# A minibinder for a Sistotremastrum DinB-like domain-containing protein

Target sequence: MSPAHHNTEPEHLAADDGLTALGQLQTVSCTVLFQALNLLSTSITSDAQMTYNSTSIPGSTIGKHLRHAYAHFDLLLEAMQGERPWIVNYDVRQRQSPIESSVRAAKEAIEGLILKLTHLRDDVNADIHIDDPVILNAVTPDRQIFQSTFGRELWFAALHAVHHWSMIRLIASEQFVHVEESFGISPSTLVYRGSNAPLAKARI

Starting binder: MTEKEKKELIKLYREIIKILKKGFDNPKQLSKLKKKMDKLPDDSFIKIFLRFIIIAKGKRLLRKALIEWAIAWMEEQIKKLQ

The predicted pose of the binder on its target:
């Protein structure tokens, strides 16, 4: 039995979000989502701003980008309510989503995600590991089944959200709305630039 | 916002920053933090953010990141109000 070997750390393991990969992903994911809450509290504060149609990307709105980023987190977290291995289909279309058109609804939805992510390991019956299997059912353009892990998918949801934040920044600029400097910039780029932004500091 | 209101908000932010830096896990300090938070609008970003800092007890990396961010955010708001 080699506790240090199976965990790969030379020092002890924290019971929760010490220096573990899950705690780091939890922190990065929550940080990305808090960026959206800040945006919706300081920059994009009206429903009209949410539904403004981009001139550069026809049919694109800030609200749609928020919903797309939300959906990836939501679908992953919902799959975790089922039996293992967890099965995720990111191509599932959400029916109605007031997130696209309401600042209030988007804030409430994102707060709900942060709450779920904060409590990931609070269920005494949940033994969540970064390497827990996740099966991806991709049905568009062609049906594919991929083998993945929880950590890989949570990391993807966070990076996918940063992509959408980049689009939101561009659409906000079309409306002459100021957005804080780190919004929509990847963690690796922020670190390379020597940024003090929270997303640059969410590692380790 | 009046100059009086600006000064009151700056004072409130500075008091919250002090509590966050000192630590607030014991019941007395937590109660003090919550009383300061009650003076913030319920839908304000900072109140929502501070609520999550309290909820994140035991999530060491997450809580540390959120506390550092909250302090920096309030310091920036103080600069803007001055």
């Amino acid at each position: 039995m080699s506790p240090a070997h199976h965990n790969t750390e030379p020092e002890h393991l924290a019971a929760d979000d010490g220096l573990t990969a899950l705690g780091q992903l939890q922190t990065v994911s929550c940080t990305v989502l808090f960026q959206a809450l800040n945006l919706l509290s300081t920059s994009i504060t009206s429903d009209a701003q949410m539904t403004y149609n981009s001139t550069s990307i026809p049919g694109s709105t800030i609200g749609k980008h928020l919903r797309h980023a939300y959906a990836h987190f939501d679908l992953l977290l919902e799959a975790m309510q089922g039996e293992r291995p967890w099965i995720v289909n990111y191509d599932v279309r959400q029916r109605q989503s007031p997130i696209e058109s309401s600042v209030r609804a988007a804030k409430e939805a994102i707060e709900g995600l942060i709450l779920k992510l904060t409590h990931l390991r609070d269920d005494v019956n949940a033994d969540i590991h970064i390497d827990d299997p996740v099966i991806l059912n991709a049905v568009t353009p062609d049906r594919q089944i991929f083998q993945s892990t929880f950590g890989r998918e949570l990391w993807f949801a966070a990076l996918h959200a940063v992509h959408h934040w980049s689009m939101i920044r561009l659409i906000a600029s079309e409306q002459f709305v100021h957005v804080e400097e780190s919004f929509g910039i990847s963690p690796s780029t922020l670190v390379y630039r020597g940024s003090n932004a929270p997303l640059a500091k969410a590692r380790i | 916002m009046t100059e009086k209101e600006k000064k009151e908000l700056i004072k409130l932010y500075r008091e919250i920053i002090k509590i966050l830096k000192k630590g607030f896990d014991n019941p007395k300090q937590l109660s003090k933090l919550k009383k300061k938070m009650d003076k913030l609008p319920d839908d304000s970003f900072i109140k929502i953010f501070l609520r999550f800092i309290i909820i994140a007890k035991g999530k060491r990396l997450l809580r540390k990141a959120l506390i550092e961010w909250a302090i920096a955010w309030m310091e920036e708001q103080i600069k803007k109000l001055q």

All structures and binding outcomes described here were computed, not measured.

## Trial 1: K59R

The binder's loop residue K59, changed here to arginine, hydrogen-bonded to the backbone of target T118 and formed a salt bridge with D122. Predicted affinity was much lower than for the starting design, our first reference. R59 kept both interactions, but binder I55 lost target L115 and binder L62 lost T118. Perhaps the larger guanidinium group disturbed neighboring packing.

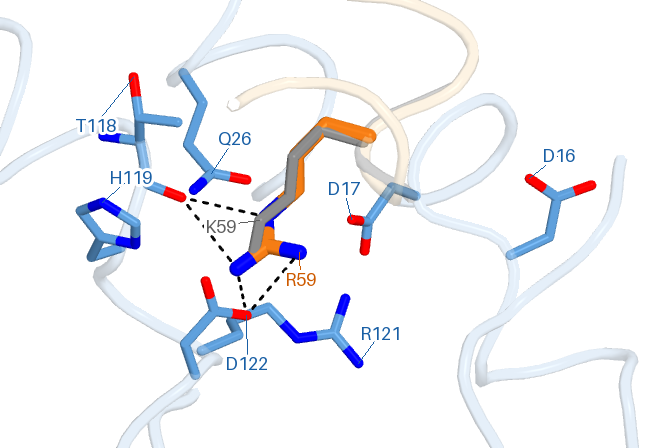
K59R near target T118 and D122, with the old side chain gray, the new one orange and target residues blue. Dashes in these pictures mark polar contacts in a single prediction; a bond that most other predictions lack is treated as absent in the text.

## Trial 2: F45Y

In binder helix 3, F45 lay against target L37, N38 and S41. Adding a hydroxyl was strongly disfavored by the calculation. The binder could not be placed reliably, possibly because the site has little room beyond the ring.

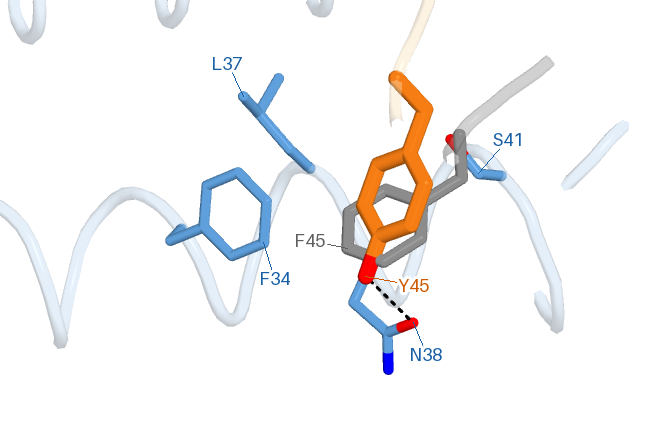
F45Y with target F34, L37, N38 and S41.

## Trial 3: R60P

R60, early in binder helix 4, only grazed target D17, G18 and L19. With proline there, computed binding dropped sharply. The pose shifted and P60 made no lasting contact; the old residue's faint contacts hardly explain such a loss.

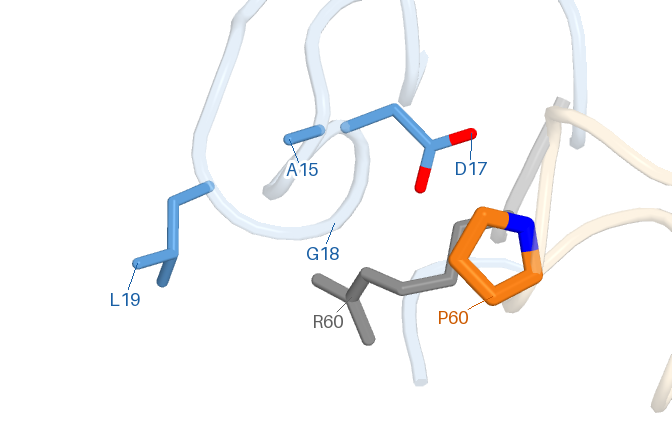
R60P beside target D17, G18 and L19.

## Trial 4: F52M, L61P, W69L

Binder F52 rested on target F34, E111, I114 and L115; L61 on L19, Q24 and I204; and W69 on T31, F34, Q35 and P198. Replacing them together scored far below the reference. The binding mode became uncertain, and no single change can be blamed.

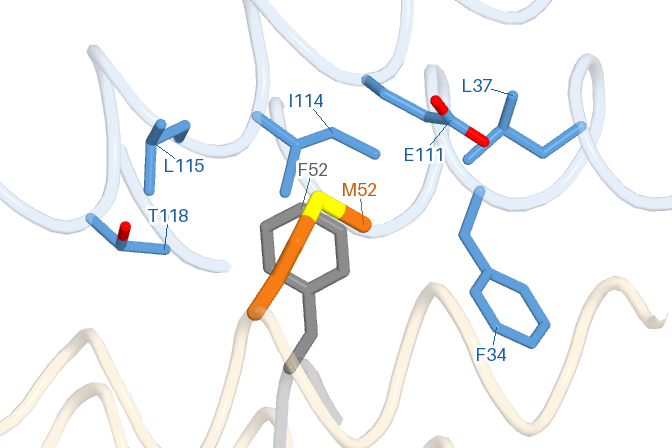
F52M among target F34, E111, I114 and L115.

## Trial 5: F52H, L61P, W69Y

The same binder positions, with the same starting contacts, now received histidine, proline and tyrosine. Predicted affinity was far lower, and no dependable pose emerged. A polar ring at 52 or proline within helix 4 could each have been costly.

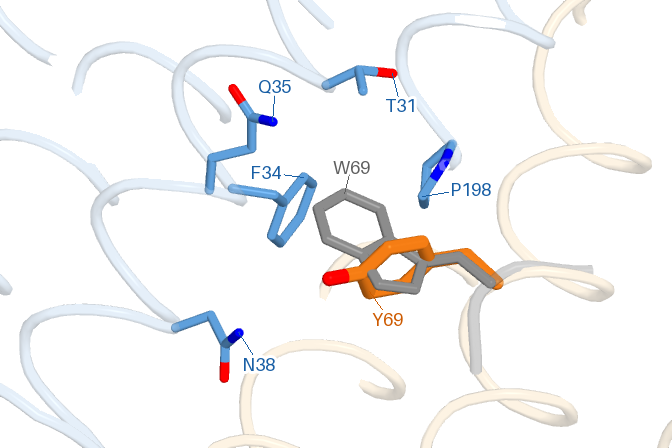
W69Y overlaid on the reference pose, near target T31, F34, Q35 and P198.

## Trial 6: W69Y

Here tyrosine alone replaced binder W69, which covered target T31, F34, Q35 and P198. The design scored above the reference and took its place. Y69 kept these partners except Q35, while binder F45 gained F34, so the smaller ring may have let the helices settle around F34. This also points to F52H or L61P as the trouble in trial 5.

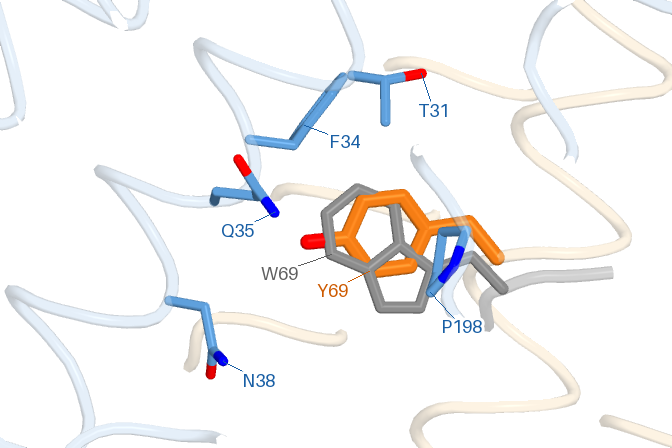
W69Y against target T31, F34 and P198.

## Trial 7: L9K, F49L, R60P

Binder F49 contacted target F34, whereas L9 in helix 1 and R60 had no persistent partners in the reference. Computed binding rose substantially, and this became the reference, retaining Y69.

L49 still met F34, while K9 and P60 stayed clear of the target. Binder D43 gained a backbone hydrogen bond to target K107, although binder F52, I55 and L62 lost packing with E111, L115 and T27, respectively. Leucine may fit the crowded space around F34 better, but the credit cannot be divided. R60P, costly alone, was evidently acceptable in this context.

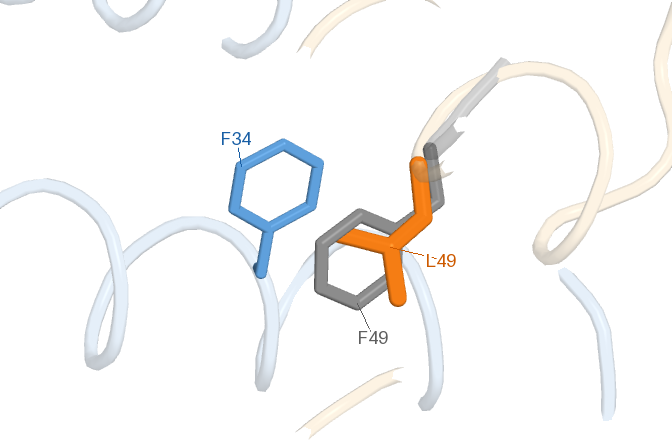
F49L next to target F34.

## Trial 8: I48N

Binder I48, in helix 3, leaned on target E111. The calculation heavily disfavored asparagine and gave no trustworthy placement. Despite E111's charge, this position probably needs nonpolar packing against its carbon chain.

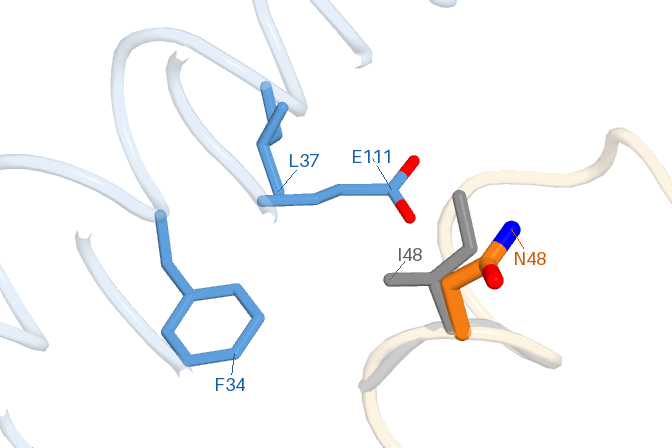
I48N superimposed on the reference pose, with target F34, L37 and E111.

## Trial 9: E68Q, Y69M, W73L

Along binder helix 4, E68 brushed target K201, Y69 covered T31, F34 and P198, and W73 hydrogen-bonded to N38. The combined changes scored far below the reference. The binder shifted: M69 moved to Q26 and T118, L73 skimmed G23, T27 and R121, and Q68 had no stable partner. Binder D43's bond to K107 also disappeared. Together, the aromatic residues may have held the helix in register.

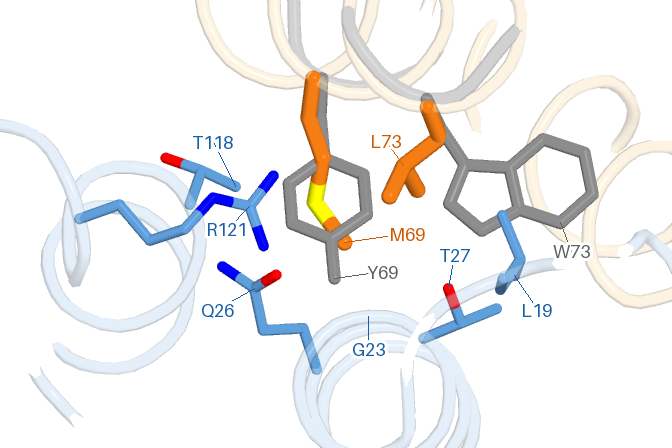
Y69M and W73L near target G23, Q26, T27 and T118, with the old binder laid onto the new pose.

## Trial 10: L49I

Binder L49, which touched target F34, became its isomer isoleucine. Predicted affinity was essentially unchanged, and L49 stayed. I49 also met F34, suggesting that either branching pattern fits.

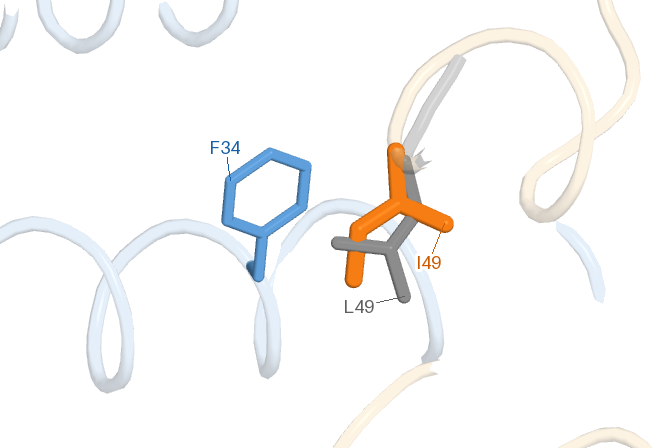
L49I beside target F34.

## Trial 11: K4E, D43N, K59Q

Binder K4 had no regular target contact, D43 made the backbone bond to K107, and K59 held T118 and D122. Computed binding went down steeply. In a different pose, N43 lay against target H119, while E4 and Q59 had no consistent partners. Losing the salt bridge is a plausible cause, though it was not isolated.

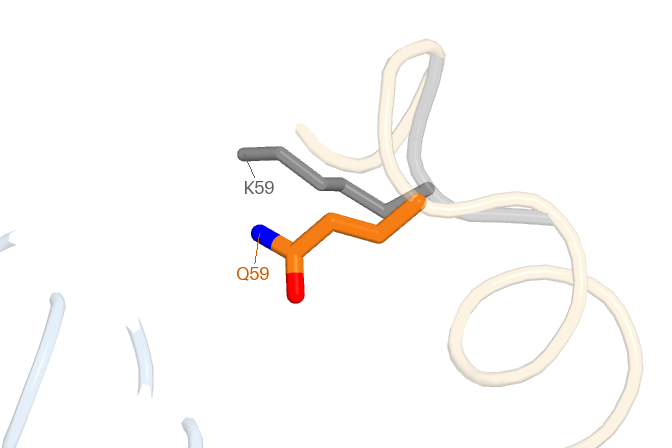
K59Q with the old binder laid onto the new pose, and no target residue close enough to draw.

## Trial 12: F45L, L61M, E68K

In the reference, binder F45 contacted target F34, L37 and N38, L61 sat on T20 and G23, and E68 grazed K201. This set was strongly disfavored by the calculation, leaving the pose unresolved. Removing the ring or placing a positive charge near K201 might have contributed.

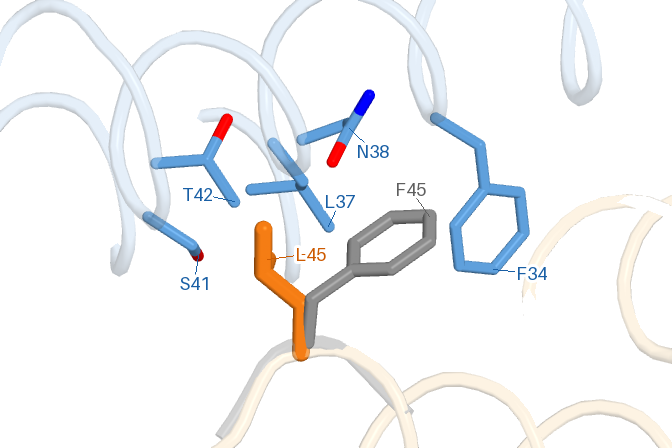
F45L overlaid on the reference pose, with target F34, L37 and N38.

## Trial 13: I48V

Valine shortened binder I48, the neighbor of target E111, by one carbon. The variant scored about level with the reference and was not kept. V48 still reached E111, though binder D43's bond to K107 vanished. A small branched hydrocarbon seemed sufficient, and that bond dispensable.

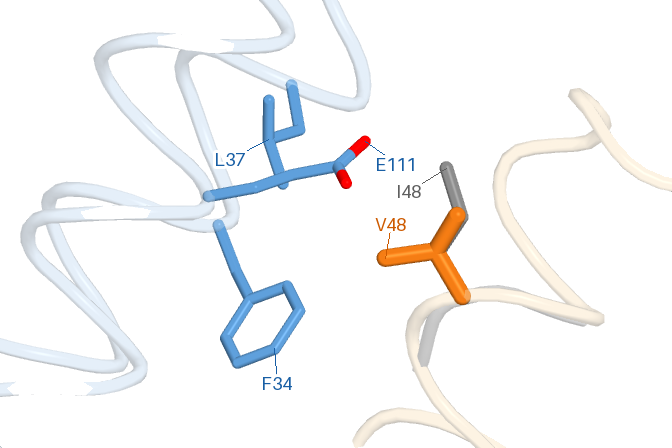
I48V near target F34, L37 and E111.

## Trial 14: L66F

In binder helix 4, L66 abutted target F34. Phenylalanine left computed binding about the same, so leucine remained. F66 reached both C30 and F34, and binder F52, I55 and A65 picked up target E111, L115 and T27, respectively. However, binder K59 lost its bond to T118, and L62 lost C30 and its backbone bond to T27. Gains and losses apparently canceled.

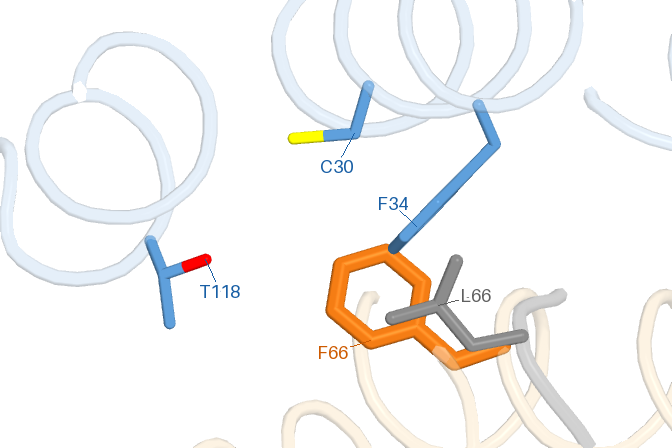
L66F with target C30, F34 and T118.

## Trial 15: I55T, K59Y, Y69M

Binder I55 lightly touched target L115, T118 and H119, K59 bonded to T118 and D122, and Y69 lay over T31, F34 and P198. Predicted affinity came out much lower. Yet Y59 contacted Q26, T118, H119 and R121 and hydrogen-bonded along target L120 to D122, and M69 kept tyrosine's partners. T55 only brushed H119, and binder L62 lost its bond to T27. The new contacts may not have repaid the lost charge and aromatic packing at 69.

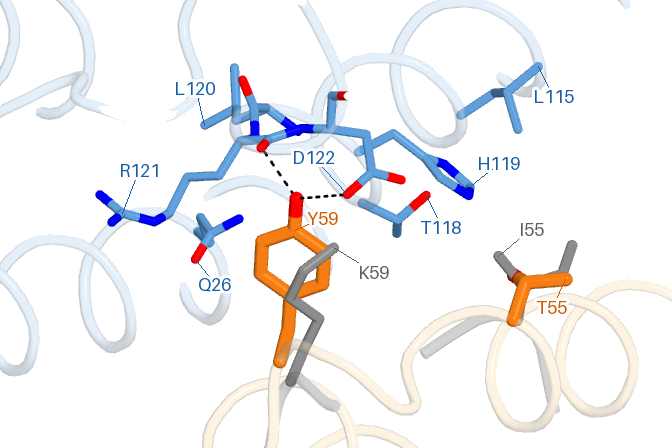
K59Y and I55T near target L115, T118, H119 and D122.

## Trial 16: F52L

Binder F52, in helix 3, spanned target F34, I114 and L115. With leucine, the design scored far below the reference. L52 no longer reached L115, and binder L62 lost Q26. The full phenyl ring is probably needed to fill this patch, consistent with the methionine and histidine combinations.

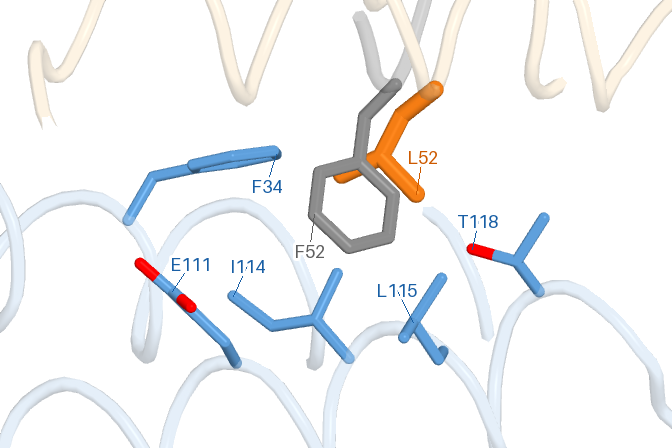
F52L among target F34, I114 and L115.

## Trial 17: I48F

Phenylalanine enlarged binder I48, which rested against target E111. Computed binding fell markedly, and the binder's position became uncertain. Taken with asparagine and valine, this suggests a site that accepts compact nonpolar groups but not a bulky ring.

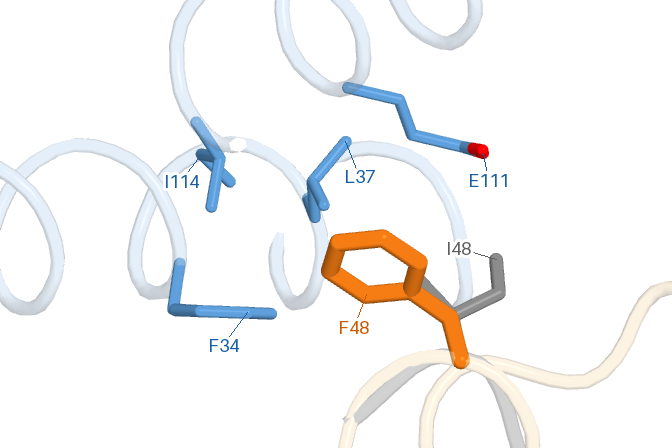
I48F superimposed on the reference pose, near target F34, L37, E111 and I114.

## The best design

The trial 7 design, carrying L9K, F49L, R60P and W69Y, was best overall. It scored far above the start and had a confidently modelled interface.

Final binder: MTEKEKKEKIKLYREIIKILKKGFDNPKQLSKLKKKMDKLPDDSFIKILLRFIIIAKGKPLLRKALIEYAIAWMEEQIKKLQ

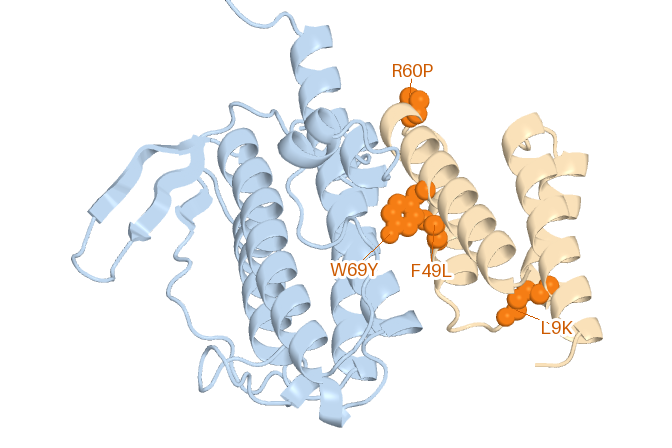
The final complex, with the target pale blue, the binder pale orange and changed side chains as orange spheres.

## What this target wants

The predictions favor a closely fitted hydrophobic face around target F34, formed by binder positions 45, 49, 52, 66 and 69. They favor phenylalanine at 45 and 52, and tyrosine over tryptophan at 69. Position 49 accepts leucine or isoleucine, and 66 leucine or phenylalanine. Beside target E111, position 48 suits isoleucine or valine.

At the edge, the calculation prefers binder K59 facing target T118 and D122; even arginine did not substitute. Binder L61 near target T20 and G23, L62 near Q26, T27, C30 and T118, and W73 bonded to N38 complete the modelled interface, although none was changed alone.

The predictions argue against a hydroxyl on the ring at 45, shrinking 52, and polar or bulky groups at 48. Proline at 61 appeared only in low-scoring combinations, and proline at 60 depended on context. Additional contacts did not by themselves raise predicted affinity.